Side-chain chemistry of a minibinder against a CoA-binding domain

A surface that mixes hydrocarbon side chains with polar groups poses a chemical problem: a partner must exclude water from the former without leaving the latter short of hydrogen bonds. The site considered here, on a CoA-binding domain-containing protein from the TACK group, spreads both across helices, strands and loops.

Target sequence: MVEVGKVAEDLRPFFEPSSIAVVGASRHVNKAGHVIFKNLAENKRKGLLRAELYPVNPKAKSILGFDCYPSLRRVPGPVELVVIVVPARLVPEIMRDAARKEARAIIIISPGFSEVGNHELEAAVVRIGRDAGMRILGPNCVGVFDP

Starting 63-residue minibinder: SLTHAQRIALLAIKHLQGKFDEEDLKELDEILKELKKNLSDQEKDQIEFVEAFKEFYKEKRKQ

Computed backbone of the complex, before any changes:
Amino acid sequence: MVEVGKVAEDLRPFFEPSSIAVVGASRHVNKAGHVIFKNLAENKRKGLLRAELYPVNPKAKSILGFDCYPSLRRVPGPVELVVIVVPARLVPEIMRDAARKEARAIIIISPGFSEVGNHELEAAVVRIGRDAGMRILGPNCVGVFDP
Amino acid sequence: SLTHAQRIALLAIKHLQGKFDEEDLKELDEILKELKKNLSDQEKDQIEFVEAFKEFYKEKRKQ
């Protein structure tokens, strides 16, 4: 894998992750978690996404031919990047699981934070990321200070 | 409407999906222009990310 010269090591997991978990992946075609996971899975099957790819959803045993795990803690290998598409109220616990899993990068697709007045919920998510040294992209913030 | 961070997050996903193209690079440029109008600390972190994203894409495009 060729390293991109100006991308900092702490930002590399967003662009060239070794492993990705999609928390909120879904078999239901009208869910954002379905579209997001389907397109990642297609890119992986083309051989263009080299990352290990893990759907996470407590309601499914498999999604699009991938074994599905009930939580991040049950994923059997390292997870470098976590993509979160579950309702906002669930995100802090997912962030704590990501920290326990030693993830480096978090992409939050879920709405429902400070943009709709839930500042306390967003502050909790940011604090978990800061304390664990995880970088966060979305929904209303980018980056977390190094611990 | 979507925040800048939401737009950036969706573009990062599109990159991982292998679907990021020149029109998406134009969207990153537009986001960057909008962010530079307001130089708070939050916007500076977003600018840094967007500039890294553009650099990563341009470097990969050369290959």

All structures and binding effects described here are computed predictions, not experimental observations. Each candidate makes swaps in the binder and is compared with the best design so far, from which it is built.

(1) The candidate p.Gln6Met/p.Ala9Leu is predicted to weaken binding. In the binder's first helix, Gln6 touches target Pro139 and shares a backbone hydrogen bond with it, whereas Met6 finds no stable partner. Leu9, like alanine, meets target Leu137. Binder Thr3 also loses its bond to target Pro139, suggesting a loosened hold on that loop.

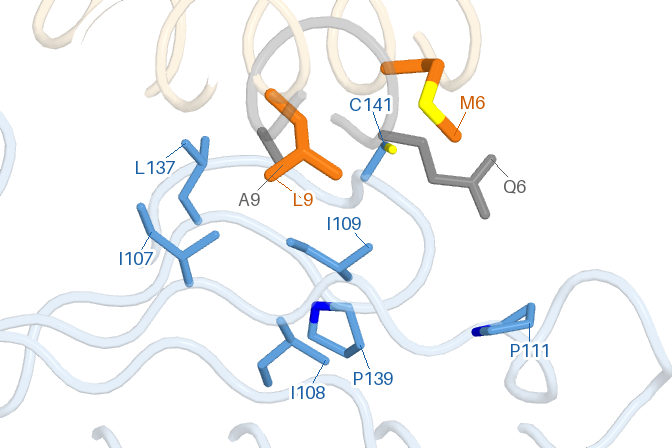
The swaps p.Gln6Met/p.Ala9Leu near target Leu137 and Pro139, with old side chains gray, new ones orange and target residues blue. Throughout, dashed lines are the polar contacts of just the one model drawn; some don't hold up in repeat predictions, and the text doesn't count them.

(2) With p.Lys19Met/p.Asp45Arg, binding is predicted to strengthen, and both swaps are carried forward. Binder loop residue 19 still rests against target Asn39, while position 45, in the third helix, gives up target Val142. Removing a carboxylate from beside a nonpolar side chain may help, but the contacts offer no clear explanation.

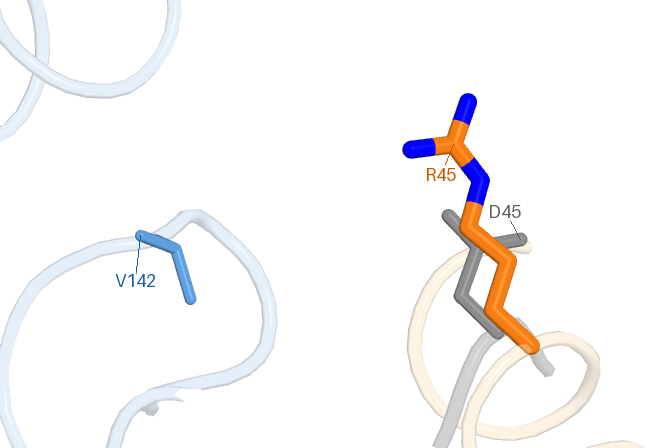
The swap p.Asp45Arg with target Val142.

(3) The pair p.Ile13Gly/p.Phe53Tyr is predicted to weaken binding greatly. Binder Ile13 ordinarily nestles among target Ile36, Val83, Ile107 and Ile109, and Phe53 meets target Phe15; the altered binder cannot be placed reliably. Glycine removes hydrophobic bulk and tends to destabilize helices, a plausible cause, although tyrosine may contribute.

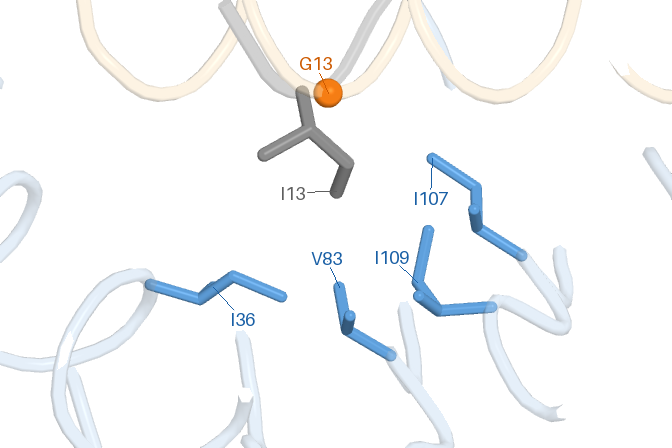
The swap p.Ile13Gly among target Ile36, Val83, Ile107 and Ile109.

(4) Introducing p.Gln17Met/p.Phe56Arg is predicted to weaken binding sharply. Met17 keeps glutamine's contacts with target Asn39 and Leu40 but loses its hydrogen bond to the target Ile36 backbone. In the third helix, Arg56 trades packing against target Phe15 and Glu16 for a salt bridge with the latter. The binder shifts, and its Ile13 loses target Ile107 and Ile109.

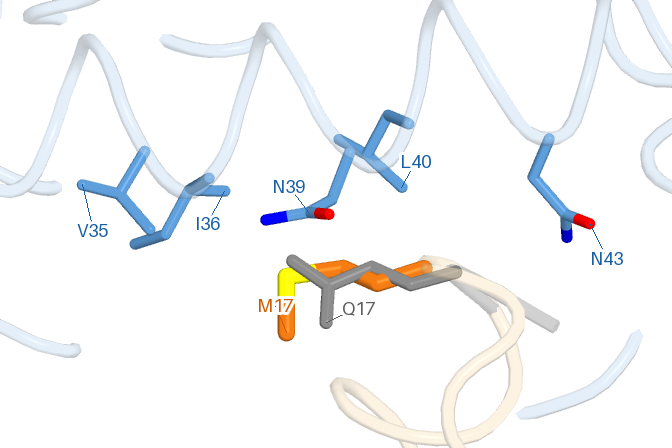
The swap p.Gln17Met near target Ile36, Asn39 and Leu40.

(5) For p.Gln6Glu/p.Phe53Trp, the prediction is weaker binding. Glu6 still touches target Pro139, and Trp53 still touches target Phe15. These unchanged partners leave the result unexplained, though the added charge or larger ring may carry a cost.

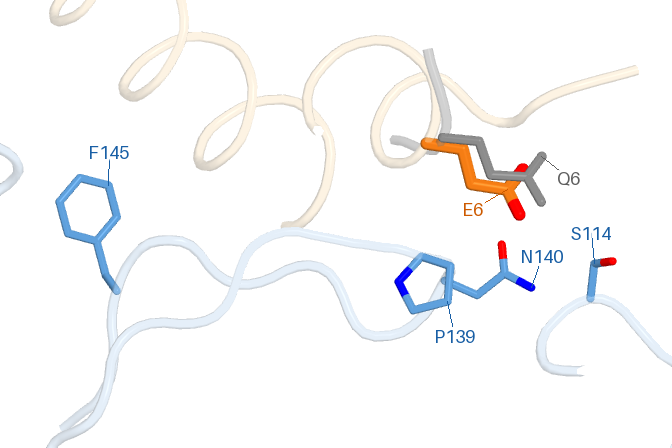
The swap p.Gln6Glu beside target Pro139 and Asn140.

(6) The candidate p.Ala12Leu/p.Phe49Tyr is predicted to weaken binding. Where Ala12 only grazes target Ile107 and Leu137, leucine engages both, plus target Phe14 and Phe15. Tyr49 loses target Phe15 and gains target Val142. Crowding, or a hydroxyl in nonpolar surroundings, could outweigh the added packing.

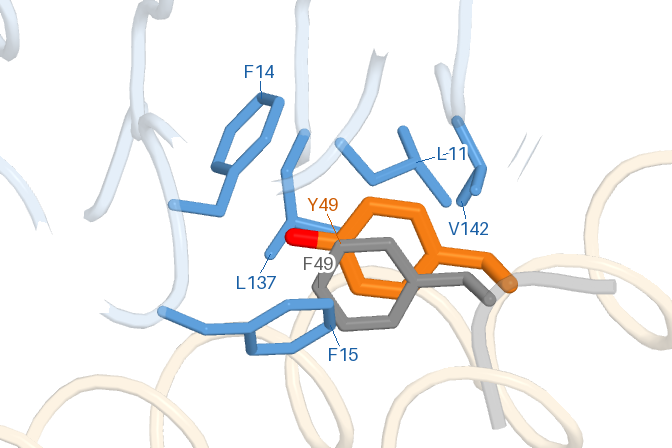
The swap p.Phe49Tyr among target Leu11, Phe14, Phe15, Leu137 and Val142.

(7) Together, p.Gln6Ala/p.Leu16Trp are predicted to weaken binding substantially. Ala6 releases target Pro139. Trp16 retains leucine's contact with target Pro17, bonds to the target Phe14 backbone and reaches target Leu40, Leu81, Val83 and Ile107. Binder Ile13 loses those last two, so the large ring may displace existing packing.

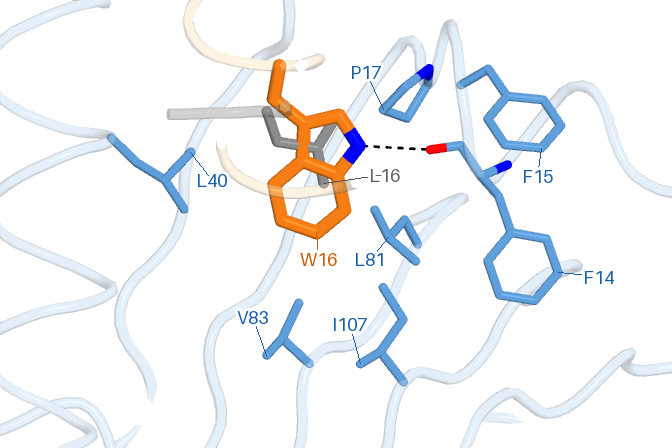
The swap p.Leu16Trp near target Phe14, Pro17, Val83 and Ile107.

(8) With p.Ala5Ile/p.Leu16Phe, binding is predicted to weaken greatly. Position 5 goes from glancing contacts to packing along target Asn140, Cys141 and Val142, while Phe16 adds target Ile20, Leu40, Leu81 and Ile107. Binder Thr3 and Gln6 both lose target Pro139, suggesting that extra bulk disturbs the seating of the first helix.

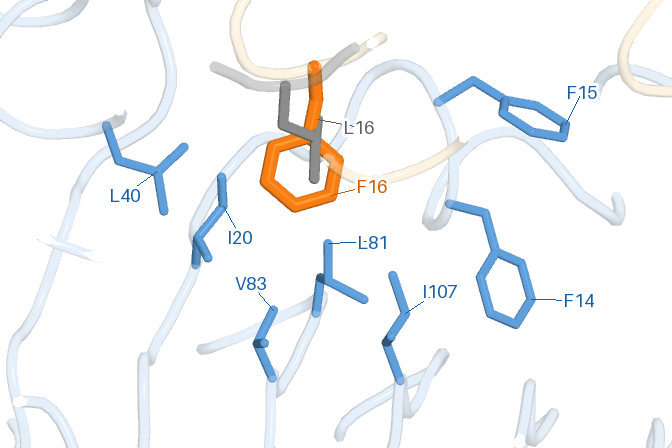
The swap p.Leu16Phe among target Ile20, Leu40, Leu81 and Ile107.

(9) The pair p.His15Phe/p.Gln17Ala is predicted to strengthen binding and joins the best design so far. Both positions surrender hydrogen bonds to the target backbone, yet binder Phe15 still meets target Phe15, and Ala17 keeps target Asn39. Elsewhere, binder Leu16 gains target Phe15, and binder Glu55 engages target Val4 and Gly5. Better seating may compensate for the lost bonds, though neither swap can be credited alone.

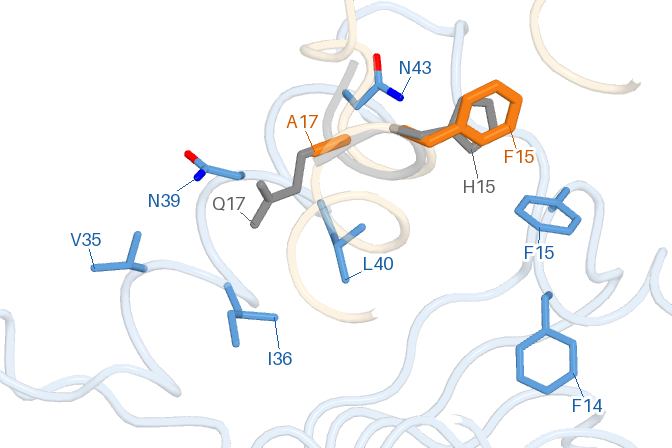
The swaps p.His15Phe/p.Gln17Ala near target Phe15, Ile36 and Asn39.

(10) Making p.Glu48Asp/p.Phe56Leu is predicted to weaken binding. In the best design so far, Phe56 spans target Val2, Val4, Ala8, Arg12, Phe15 and Glu16; leucine retains only target Phe15. The shorter Asp48 scarcely reaches target Val7, against which glutamate rests. Both swaps thus reduce coverage of the target's N-terminal region, a likely cost.

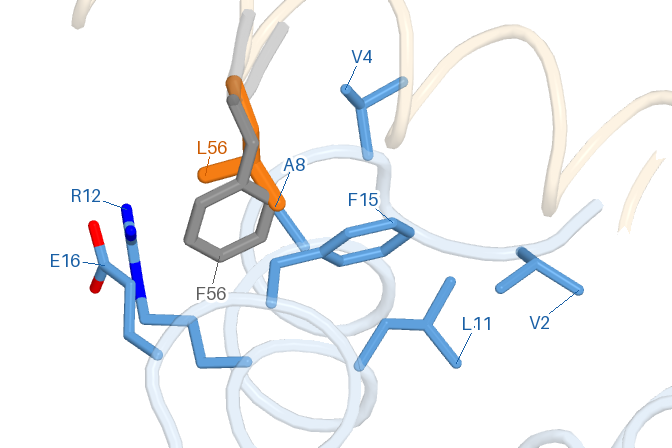
The swap p.Phe56Leu with target Val2, Val4, Ala8, Arg12 and Phe15.

(11) The candidate p.Glu48Tyr/p.Phe49Leu leaves predicted binding about the same and is not retained. Leu49 preserves phenylalanine's contacts with target Leu11, Phe14, Phe15, Leu137 and Val142. Tyr48 adds a hydrogen bond to the target Val7 backbone and packing against target Leu11 and Phe145. Aromaticity at position 49 appears dispensable, unless tyrosine masks a loss.

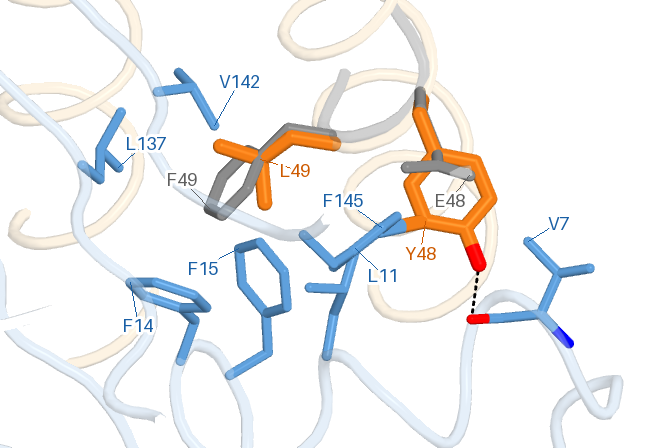
The swaps p.Glu48Tyr/p.Phe49Leu near target Val7, Leu11, Phe14 and Phe145.

(12) For p.Ala17Met/p.Phe56Asp, much weaker binding is predicted. Met17 adds target Ile36 and Leu40, but Asp56 keeps only target Phe15 from the ring's broad footprint and places a negative charge near target Glu16. Lost packing and repulsion probably combine.

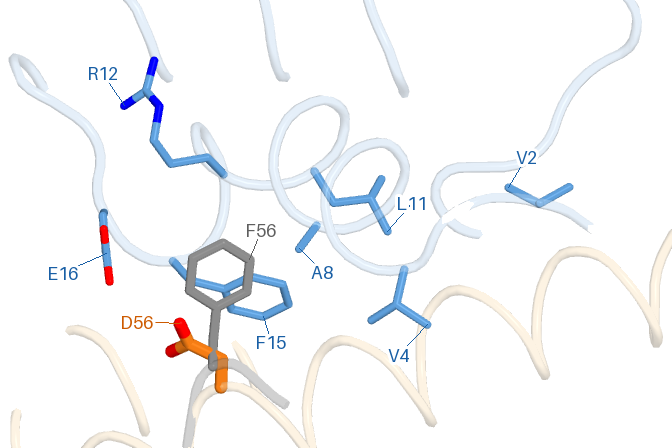
The swap p.Phe56Asp near target Arg12, Phe15 and Glu16.

(13) With p.Phe15His/p.Gln42Asn, predicted binding is essentially unchanged, and neither swap is kept. The restored His15 still contacts target Phe15. Asn42 stays against target Cys141 while its hydrogen bond moves from the backbone of target Val142 to that of Asn140. This hints that Ala17 matters more in candidate 9, although the second swap clouds the comparison.

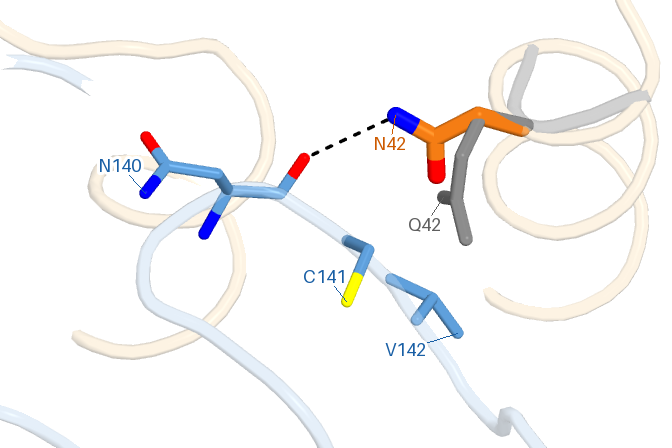
The swap p.Gln42Asn beside target Asn140, Cys141 and Val142.

(14) The pair p.Gln42Arg/p.Phe56Tyr makes no appreciable difference to predicted binding and is set aside. Tyr56 preserves the ring's footprint and adds hydrogen bonds to the backbone of target Ala8 and Arg12. Arg42 loses target Cys141 and Val142, merely brushing target Asn140. The effects may cancel, or both may be small.

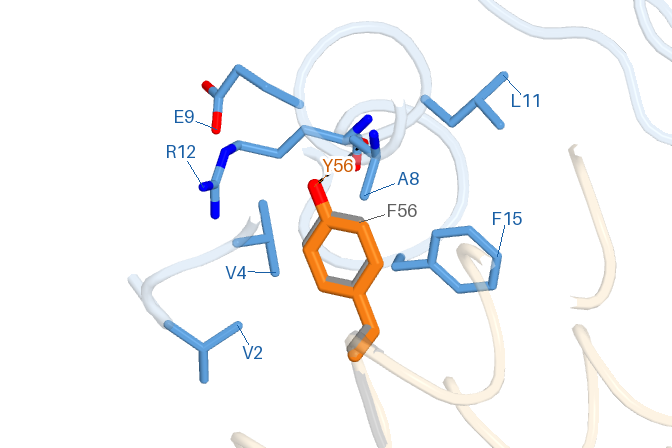
The swap p.Phe56Tyr near target Ala8, Arg12 and Phe15.

(15) Introducing p.Ile8Trp/p.Phe15Ile is predicted to weaken binding severely. Trp8 keeps target Leu137 and adds target Val142, while Ile15 still meets target Phe15. Binder Gln42 loses target Cys141 and Val142, and binder Glu48 loses target Val7, so the indole may intrude on the third helix. Isoleucine's branching near the backbone could also fit poorly at position 15.

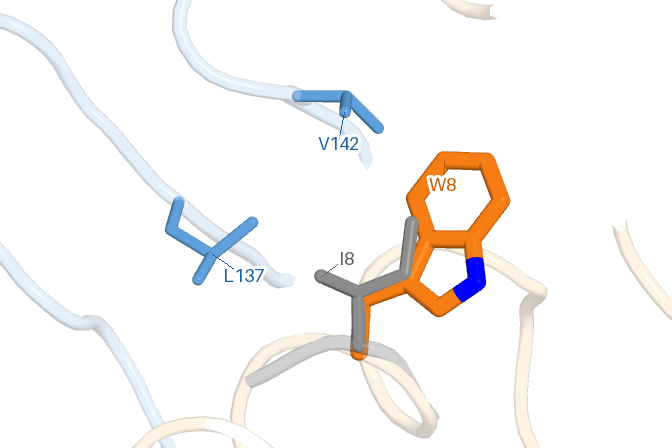
The swap p.Ile8Trp with target Leu137 and Val142.

(16) The candidate p.Ala17Leu/p.Phe56Val is predicted to weaken binding greatly. Leu17 gains target Leu40 and a backbone hydrogen bond to target Asn43, a bond that binder Leu16 loses. Val56 touches only target Phe15 and seems too small to cover the surface beneath the original ring.

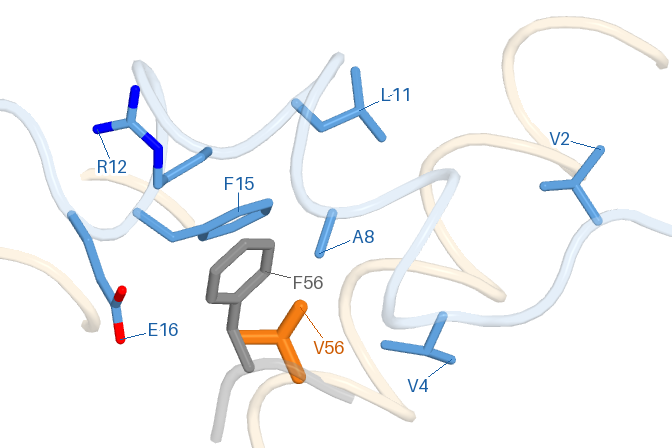
The swap p.Phe56Val with target Val2, Val4, Ala8 and Phe15.

(17) After p.Ala5Val/p.Ala52Ile, predicted binding holds roughly steady, and the best design so far stands. Val5 adds target Leu137, while Ile52 meets the same target Ala8 and Leu11 as alanine. Binder Thr3 and Gln6 release target Pro139, perhaps offsetting any benefit from added hydrocarbon.

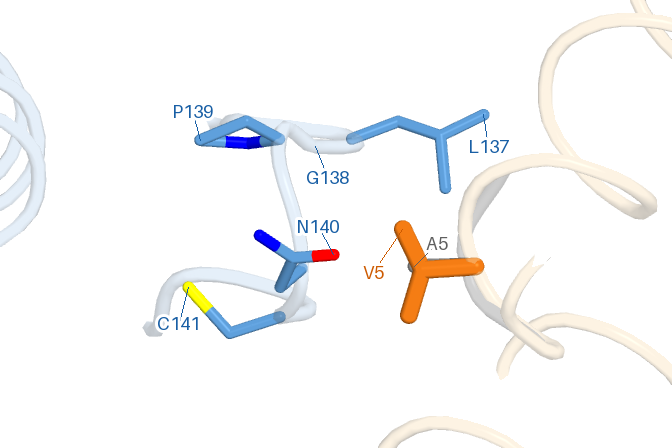
The swap p.Ala5Val near target Leu137, Pro139, Asn140 and Cys141.

(18) With p.Phe49Ile/p.Phe56Leu, binding is predicted to weaken sharply. Ile49 loses target Phe14 and Leu137, and Leu56 reaches only target Val7 and Phe15. Since Leu49 preserves those lost contacts in candidate 11, and Leu56 accompanies a smaller decline in candidate 10, side-chain shape at position 49 probably matters alongside hydrophobicity.

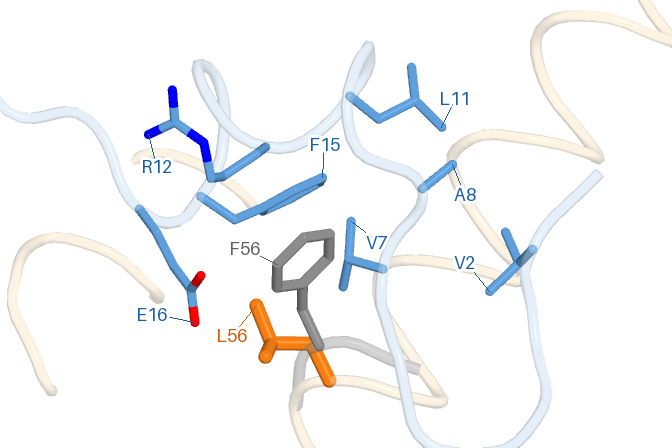
The swap p.Phe56Leu near target Val7, Arg12 and Phe15.

The best design overall is candidate 9, carrying p.His15Phe/p.Gln17Ala/p.Lys19Met/p.Asp45Arg. Its interface is modelled with confidence, and it is predicted to bind far more strongly than the starting design.

Final sequence: SLTHAQRIALLAIKFLAGMFDEEDLKELDEILKELKKNLSDQEKRQIEFVEAFKEFYKEKRKQ

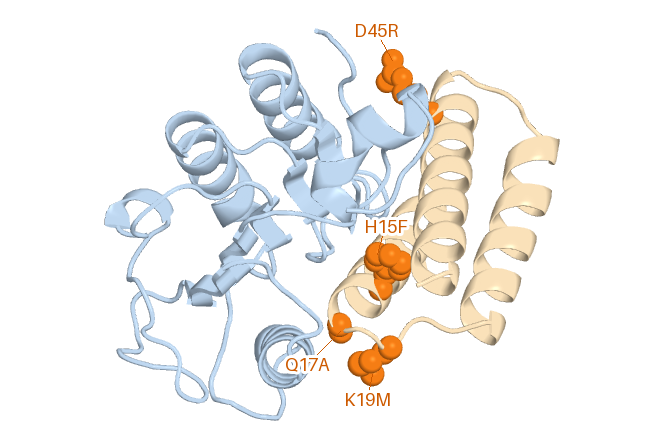
The final complex, with the target pale blue, the binder pale orange and side chains that differ from the start as orange spheres.

The predictions favor a binder with two closely fitted, largely hydrophobic helical faces. On the first helix, Ile13 covers target Ile36, Val83 and Ile107, with leucine at position 16 and alanine at 17; position 15 appears to accept phenylalanine or histidine. On the third, position 49 suits phenylalanine or possibly leucine, while position 56 appears to need a phenylalanine or tyrosine ring across the target's N-terminal region. Binder Thr3, Gln6 and Gln42 supply hydrogen bonds to the target backbone at Pro139 and Val142, and Met19 and Arg45 are favored as a pair.

Because the swaps come in pairs, individual preferences remain inferences. With that caution, the predictions disfavor glycine at binder position 13, large aromatics at 8 or 16, isoleucine at 49, and aliphatic or charged residues at 56. Added bulk is not expected to help when it displaces the contacts of neighboring residues.